Substitutions in a nanobody against a Neisseria family 2 glycosyltransferase

Target, a glycosyltransferase family 2 protein from Neisseria: MGKKLISISMVRNENDVIESFVRHNLELMDEMHIIDHGSSDGTREILIQLKEEGLPVFIYQYQALKFNHEQLVNQLMKQLVVKDEAIDFVFPLDADEFISCPSRTMLEQLLDVIGENRIGMYLWRGYLPTSLQYNPDFTTQFTEQRLETLFTPKVIIPRWAVESCSVIIGCHYMLDKDGNKVKSTLFHSPDYRGLHSWFIEQFSAQFAETDLLWLGHFPIRSLNQHIKKSSKSPS

Starting nanobody (VHH): QVQLVESGGGLVQAEGSLRLSCLVSGDFPKYADMGWYRQAPGKQREFVARITGMGRISYADSVRGRFTISKDNSKKTLYLQMGSLQPEDTAVYYCRLINDDIYWGQGTQVTVSS

Co-folded model of the target and the binder:
Amino acid sequence: MGKKLISISMVRNENDVIESFVRHNLELMDEMHIIDHGSSDGTREILIQLKEEGLPVFIYQYQALKFNHEQLVNQLMKQLVVKDEAIDFVFPLDADEFISCPSRTMLEQLLDVIGENRIGMYLWRGYLPTSLQYNPDFTTQFTEQRLETLFTPKVIIPRWAVESCSVIIGCHYMLDKDGNKVKSTLFHSPDYRGLHSWFIEQFSAQFAETDLLWLGHFPIRSLNQHIKKSSKSPS
Amino acid sequence: QVQLVESGGGLVQAEGSLRLSCLVSGDFPKYADMGWYRQAPGKQREFVARITGMGRISYADSVRGRFTISKDNSKKTLYLQMGSLQPEDTAVYYCRLINDDIYWGQGTQVTVSS
Repeated sequence: MGKKLISISMVRNENDVIESFVRHNLELMDEMHIIDHGSSDGTREILIQLKEEGLPVFIYQYQALKFNHEQLVNQLMKQLVVKDEAIDFVFPLDADEFISCPSRTMLEQLLDVIGENRIGMYLWRGYLPTSLQYNPDFTTQFTEQRLETLFTPKVIIPRWAVESCSVIIGCHYMLDKDGNKVKSTLFHSPDYRGLHSWFIEQFSAQFAETDLLWLGHFPIRSLNQHIKKSSKSPS
Repeated sequence: QVQLVESGGGLVQAEGSLRLSCLVSGDFPKYADMGWYRQAPGKQREFVARITGMGRISYADSVRGRFTISKDNSKKTLYLQMGSLQPEDTAVYYCRLINDDIYWGQGTQVTVSS
């Protein structure tokens, strides 16, 4: 039996990347649910165009400034799984995060490794451009020394955890109803050595060693994008 | 704005076949999530088969290998080819479409006699 996989994202002013973000991750997701949190740079218009193309992109606009990122994401994903009993996993994604996996079939097989009563976790691989031109490949990879201290997981949330647990801001881990951190299965490369004991202590982690699943992270994509993000962020 | 109309149900002997159709009227999103559910008397509605908006197909274990779901976007129609039917497949079969909202058809009765 196949799975139904959805993503949930909160975005603001990501016009340079939002189309690539949607098109890339829809190769692995069945639906992408996107909260537009006050974009003014054309991001929403791009999302509407993608939806009008017929892609399974769902756009949400919240007017109230009282709701924070964590509340909105937790509320929406719980509403979605109540609405659609077929949803098996939720993937929280920032607009600069691109899931890397060879195929949807491989992703579904890796999700079976997570196990009962656990959430999934996978790791960023950060990419900086060799120049400030749009979307170049980096020749440098994560180094364990530098990226180890900055490297954080992102959660993969099975349905049961959507129903009974909550993500924390940044979606790096979850808490259960009693406030305890939810146990995890961490997907990591064979070269990752630095944080096993910490993950065991924090999340009772089990490890799935693989080069087949990681989260591409593109925080700086061009000089123009970098200047815009630095000068227009009110948060 | 979207209406779903099922057809093709009826009475069939065990081991027989039926083909259900679900015609979508109104707006038809190209990448709609569509599926078939069924409800036997006194039971909860249960999943049968699904095609996601990206074309990925899933079946309930009870029908895998016997039923085939397909979609024709040009005809705005979802199909369920049901083979090797058993009395336990007797139910009202519902078409479902998900876009911004969830839409259900009114259902078509399938009765499998022993």

The starting site combined charged target residues (Lys4, Asp30, Glu31, Lys51 and the Lys83–Glu85 stretch) with a small nonpolar patch around Leu26 and Pro56. The binder's CDR2 lay against target Asp30 and that patch, CDR1 near target Lys4 and the Gly54–Pro56 loop, and CDR3 beside target Lys83 and Asp84. All structures and binding effects described here were computed, not measured. Numbering is sequential along each chain and follows no antibody scheme. Each trial modified the best design so far, called the reference.

Trial 1. The Arg50Trp variant's predicted affinity fell below that of the reference, the starting design. Arg50, in the binder's CDR2, had rested against target Ala86, whereas the variant could not be placed reliably. A rigid indole may have fitted poorly where a flexible, charged chain had been accommodated. Arg50 was retained.

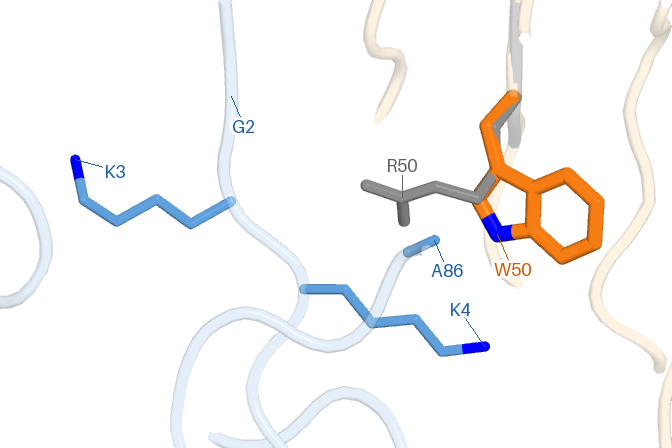
Arg50Trp laid onto the earlier pose near target Gly2, Lys3, Lys4 and Ala86, with the old side chain gray, the new one orange and target residues blue. Here and below, any dashes link polar atoms that lie close in one sampled model; the discussion ignores those that don't recur across predictions.

Trial 2. With Ser58Ala + Ile98Leu + Asn99Gly, the binder was predicted to bind far more avidly, and it became the reference. In CDR2, Ala58 kept the serine's contact with target Gly2. In CDR3, Leu98 touched target Lys83 as well as Asp84, and Gly99 made a backbone hydrogen bond to target Lys83, whereas the asparagine had only grazed target Phe58. Binder Tyr31 lost contact with target Gly54, and binder Arg96 lost its salt bridge to target Asp84. Glycine's flexibility may have let CDR3 settle against the target, but no substitution was tested alone.

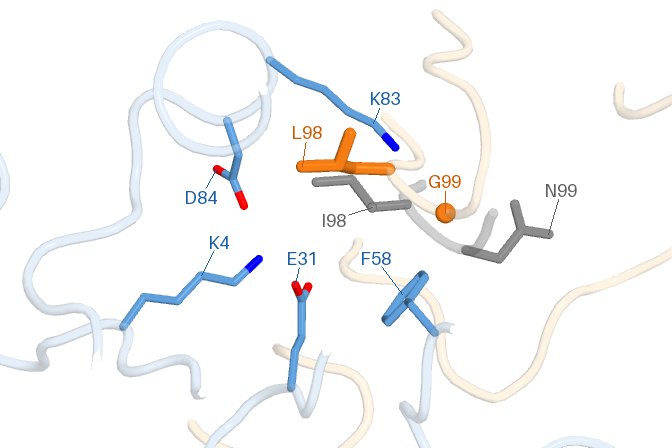
Ile98Leu and Asn99Gly near target Phe58, Lys83 and Asp84.

Trial 3. Computed affinity after Met54Ile + Tyr59Val + Asp101Asn was greatly reduced, and the reference stood. Binder Met54 had lain against target Leu26, Asp30 and Pro56, while binder Tyr59 and Asp101 had merely brushed target Met1 and Lys83, respectively. No dependable binding mode remained. Branched isoleucine may have followed the nonpolar patch less well than pliable methionine, although the other substitutions could have contributed.

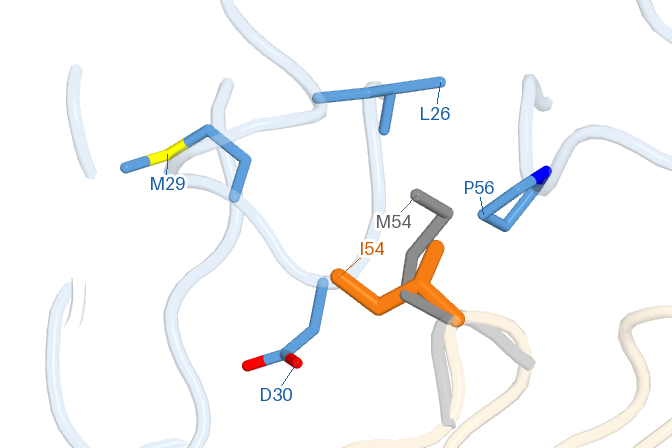
Met54Ile laid onto the earlier pose beside target Leu26, Met29, Asp30 and Pro56.

Trial 4. For Thr52Arg + Met54Arg + Gly99Arg, predicted affinity was severely compromised, and the set was discarded. Binder Thr52 and Met54 had both touched target Asp30, and binder Gly99 had hydrogen-bonded to target Lys83. The variant's placement was uncertain. Although arginine can pair with aspartate, these long cationic chains plausibly crowded CDR2 and brought positive charge close to target Lys83.

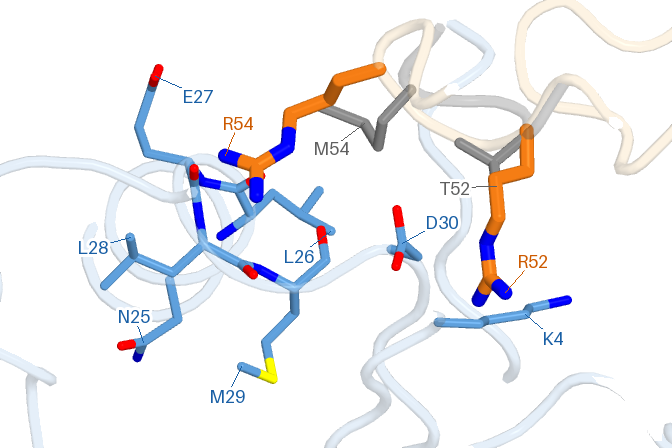
Met54Arg and Thr52Arg laid onto the earlier pose near target Lys4 and Asn25 through Asp30.

Trial 5. The Arg56Ser + Ile57Tyr + Arg96Tyr form was modelled as gripping the target far less tightly, and it was not kept. Binder Arg56 had formed a salt bridge with target Asp30 and hydrogen bonds to the target backbone at Leu26, Glu27 and Met29, despite lying against the like-charged target Arg104. Binder Arg96 had paired with target Glu85, while binder Ile57 had no stable partner. No convincing complex emerged, possibly because both arginines that matched these acidic residues were gone.

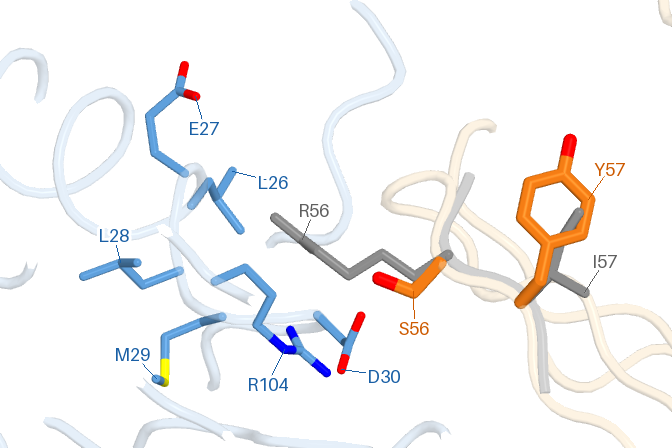
Arg56Ser and Ile57Tyr laid onto the earlier pose near target Leu26 through Asp30 and Arg104.

Trial 6. The Arg56Gln variant's predicted affinity sank far below that of the reference, which was retained. Replacing this CDR2 arginine alone was enough to leave the binder without a reliable position. Glutamine can donate hydrogen bonds, but it is shorter and neutral, so it probably could not engage target Asp30 and the neighbouring backbone together as the guanidinium group had.

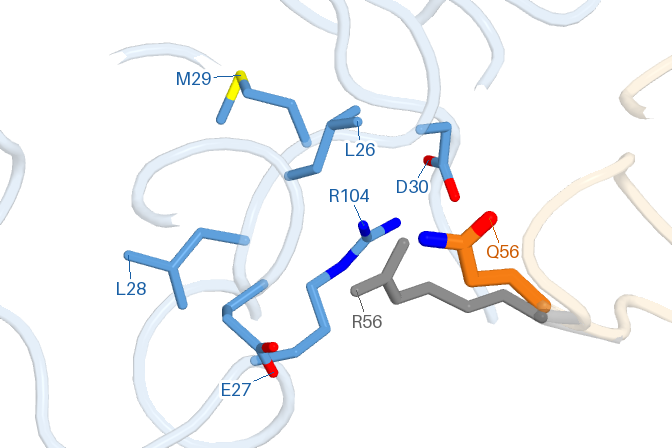
Arg56Gln laid onto the earlier pose near target Leu26 through Asp30 and Arg104.

Trial 7. With Phe28Tyr + Asp33Glu + Ile102Leu, the binder was expected to bind more avidly, and it became the reference. In CDR1, Glu33 kept the salt bridge to target Lys4 and remained near the like charges of target Glu31 and Asp84. Binder residue 28 had no steady contact before or after, and binder Leu102 gave up the isoleucine's contact with target Lys83. Elsewhere in the binder, Tyr31 regained target Gly54, Arg50 hydrogen-bonded to the backbone of target Gly2, and Gly99 lost its bond to target Lys83. Glutamate's extra reach may have improved the ion pair, though this trial did not separate the substitutions.

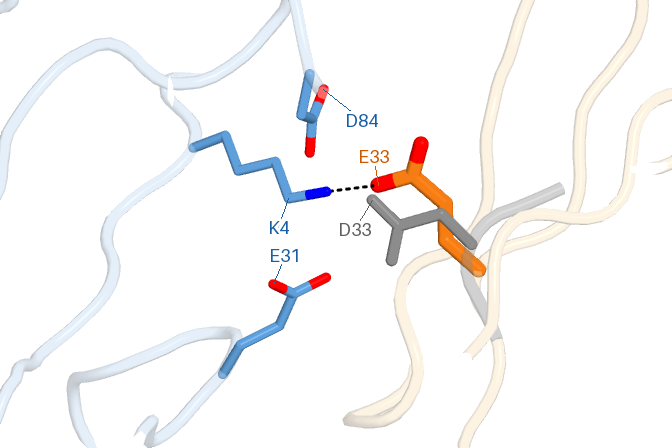
Asp33Glu beside target Lys4, Glu31 and Asp84.

Trial 8. Predicted affinity after the reversion Glu33Asp was sharply reduced, so Glu33 stayed. The glutamate had paired with target Lys4, and shortening it by one methylene left no trustworthy model of the complex. This supported a role for side-chain length in this background. Aspartate had made the same salt bridge in earlier designs, however, so the pairing alone did not explain the difference.

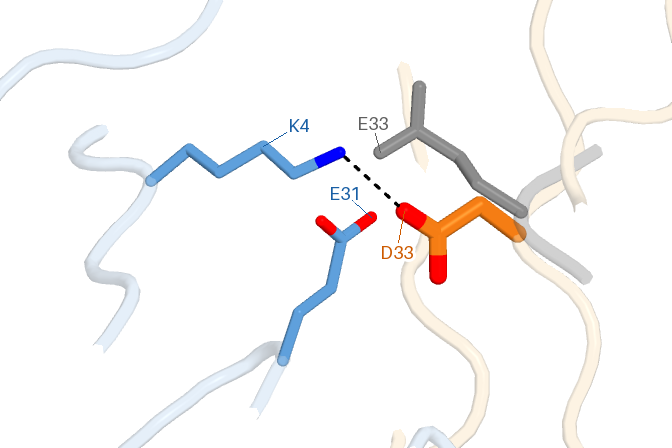
Glu33Asp beside target Lys4 and Glu31.

Trial 9. For Leu102Thr, computed affinity was improved, and the variant became the reference. The CDR3 leucine had made no lasting target contact, and threonine only grazed target Lys83. Binder Gly99 recovered its backbone hydrogen bond to that lysine, while binder Arg50 lost its bond to target Gly2. The smaller, polar residue may have acted indirectly, through the conformation of CDR3.

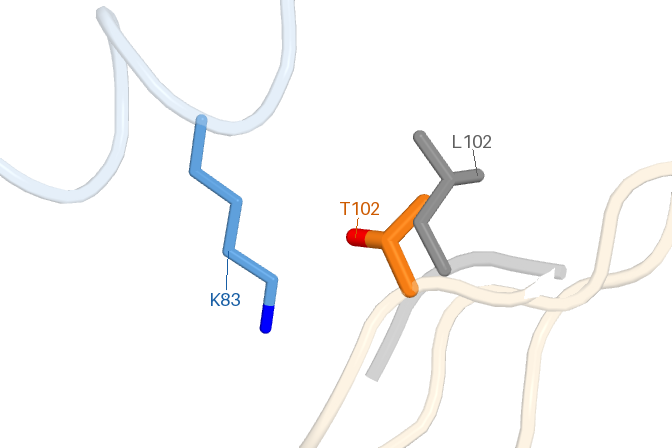
Leu102Thr beside target Lys83.

Trial 10. The Glu33Asp + Leu98Ile + Thr102Val form was predicted to grip the target much less tightly, and it was dropped. Binder Asp33 still paired with target Lys4, Ile98 still touched target Asp84, and Val102 leaned more fully on target Lys83. Binder Tyr31 and Arg50 even gained contacts with target Pro56 and Ala86, respectively. These contacts did not account for the loss, although trial 8 made the shorter acid a plausible contributor.

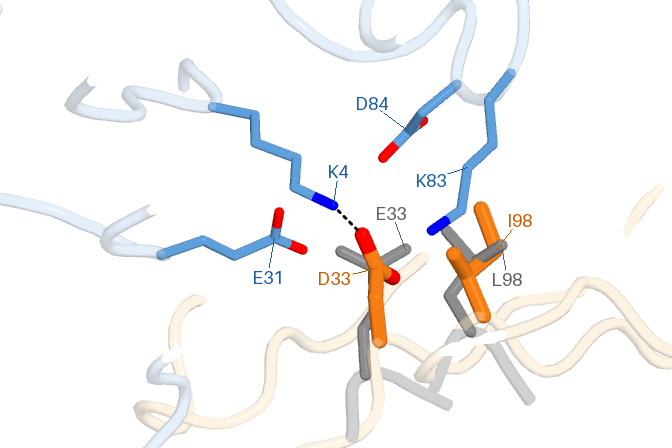
Glu33Asp and Leu98Ile near target Lys4, Glu31, Lys83 and Asp84.

Trial 11. The Tyr31Leu variant's modelled affinity fell well below that of the reference, a large loss that left Tyr31 in place. This CDR1 tyrosine had lain against target Lys51, Gly54 and Phe58. The variant docked differently, with leucine against target His24, Leu28 and Pro102. The broad aromatic ring may therefore have helped to set the binder's orientation in a way that a smaller aliphatic group could not.

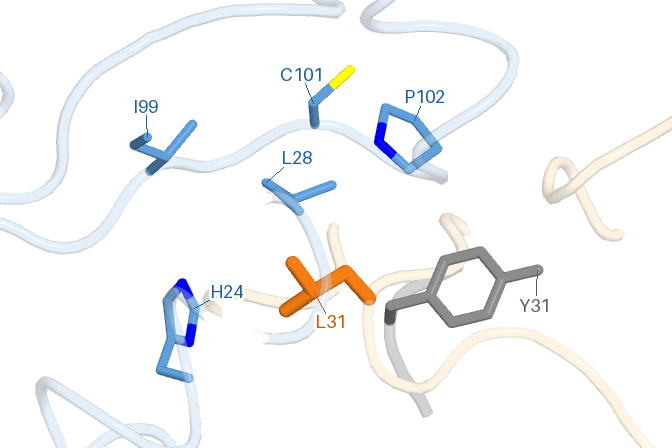
Tyr31Leu, with the old binder laid onto the new pose, near target His24, Leu28 and Pro102.

Trial 12. With Tyr31Trp + Arg56Met + Leu98Asn, the binder was expected to bind far less avidly, and the reference was unchanged. The substitutions enlarged the ring beside target Phe58, removed the charge facing target Asp30, and made the residue against target Asp84 polar. No reliable complex was obtained. Given trial 6, losing binder Arg56 may have sufficed, so the other substitutions could not be judged individually.

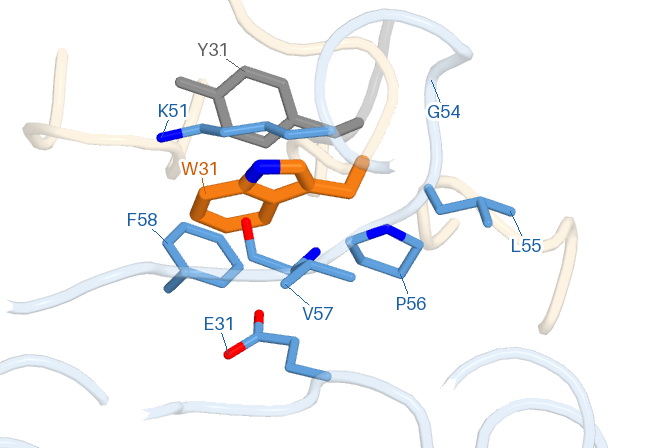
Tyr31Trp laid onto the earlier pose near target Glu31, Lys51 and Gly54 through Phe58.

Trial 13. Computed affinity after Gly53Trp was greatly reduced, and glycine was kept. Binder Gly53, in CDR2, had lightly touched target Gly54 and Pro56, whereas the variant found no well-defined position. There was probably too little room for an indole, or the loop needed a backbone shape that favors glycine.

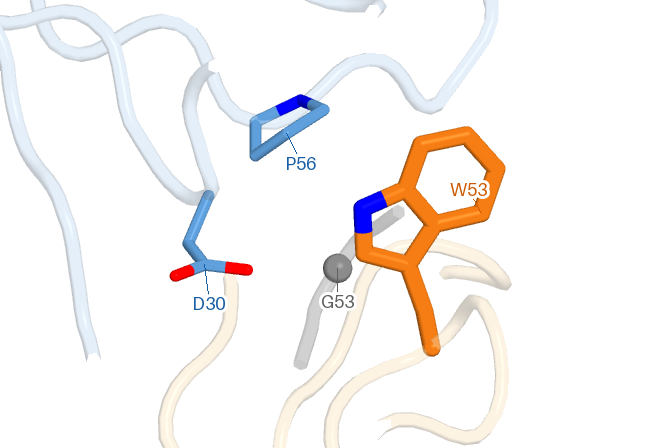
Gly53Trp near target Asp30 and Pro56.

Trial 14. For Ala58Gly, predicted affinity was heavily compromised, and Ala58 was retained. By this stage the CDR2 alanine had no persistent target contact, and glycine only skimmed target Gly2. Binder Tyr31 and Glu33 gained packing against target Pro56 and Lys4, respectively, and binder Arg50 bonded to the backbone of target Gly2. However, the hydrogen bonds from binder Tyr37 to target Glu85 and from binder Gly99 to target Lys83 were lost. Added backbone flexibility may have shifted the seating of the whole binder.

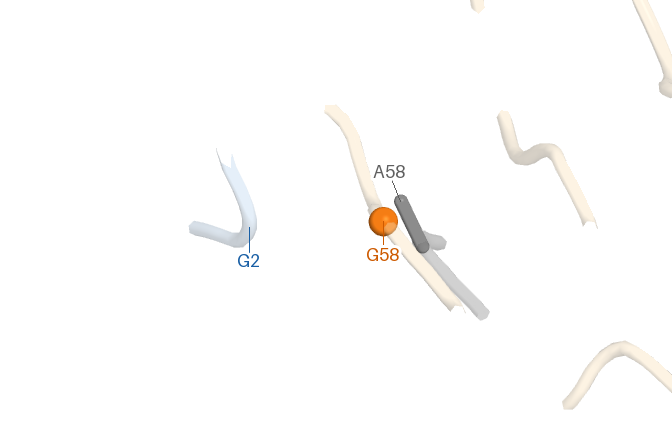
Ala58Gly beside target Gly2.

The best design came from trial 9 and carried Phe28Tyr + Asp33Glu + Ser58Ala + Ile98Leu + Asn99Gly + Ile102Thr. Its predicted binding was far better than that of the starting nanobody, and its interface was modelled with confidence.

Final nanobody: QVQLVESGGGLVQAEGSLRLSCLVSGDYPKYAEMGWYRQAPGKQREFVARITGMGRIAYADSVRGRFTISKDNSKKTLYLQMGSLQPEDTAVYYCRLLGDDTYWGQGTQVTVSS

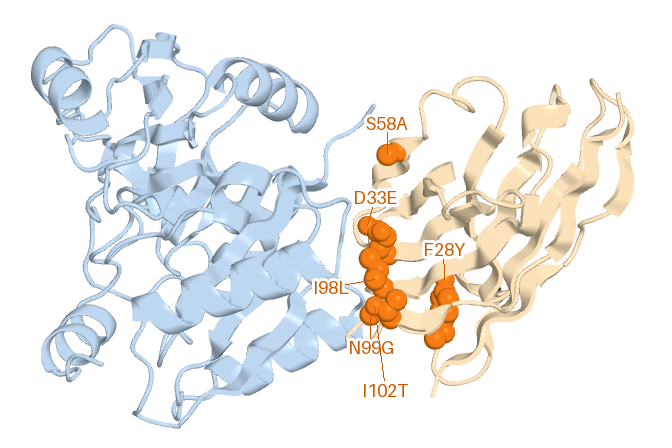
The final complex, with the target pale blue, the binder pale orange and side chains that differ from the start as orange spheres.

Overall, the predictions favored a binder that matched the site's charges with side chains of sufficient reach. Single substitutions supported Arg56 against target Asp30 and the adjacent backbone, glutamate over aspartate at binder position 33 opposite target Lys4, and aromatic Tyr31 against target Lys51, Gly54 and Phe58. They also favored threonine over leucine at binder position 102.

Evidence from combined substitutions pointed less firmly to flexible Met54 on target Leu26 and Pro56, Arg96 opposite target Glu85, and Leu98 with Gly99 along target Lys83 and Asp84. Framework Tyr37, bonded to target Glu85, and CDR3 Asp100, engaging target Lys51 and Lys83, were never varied. The predictions disfavored tryptophan at binder positions 50 and 53, glycine at 58, arginines added together at 52, 54 and 99, and every variant that lacked Arg56.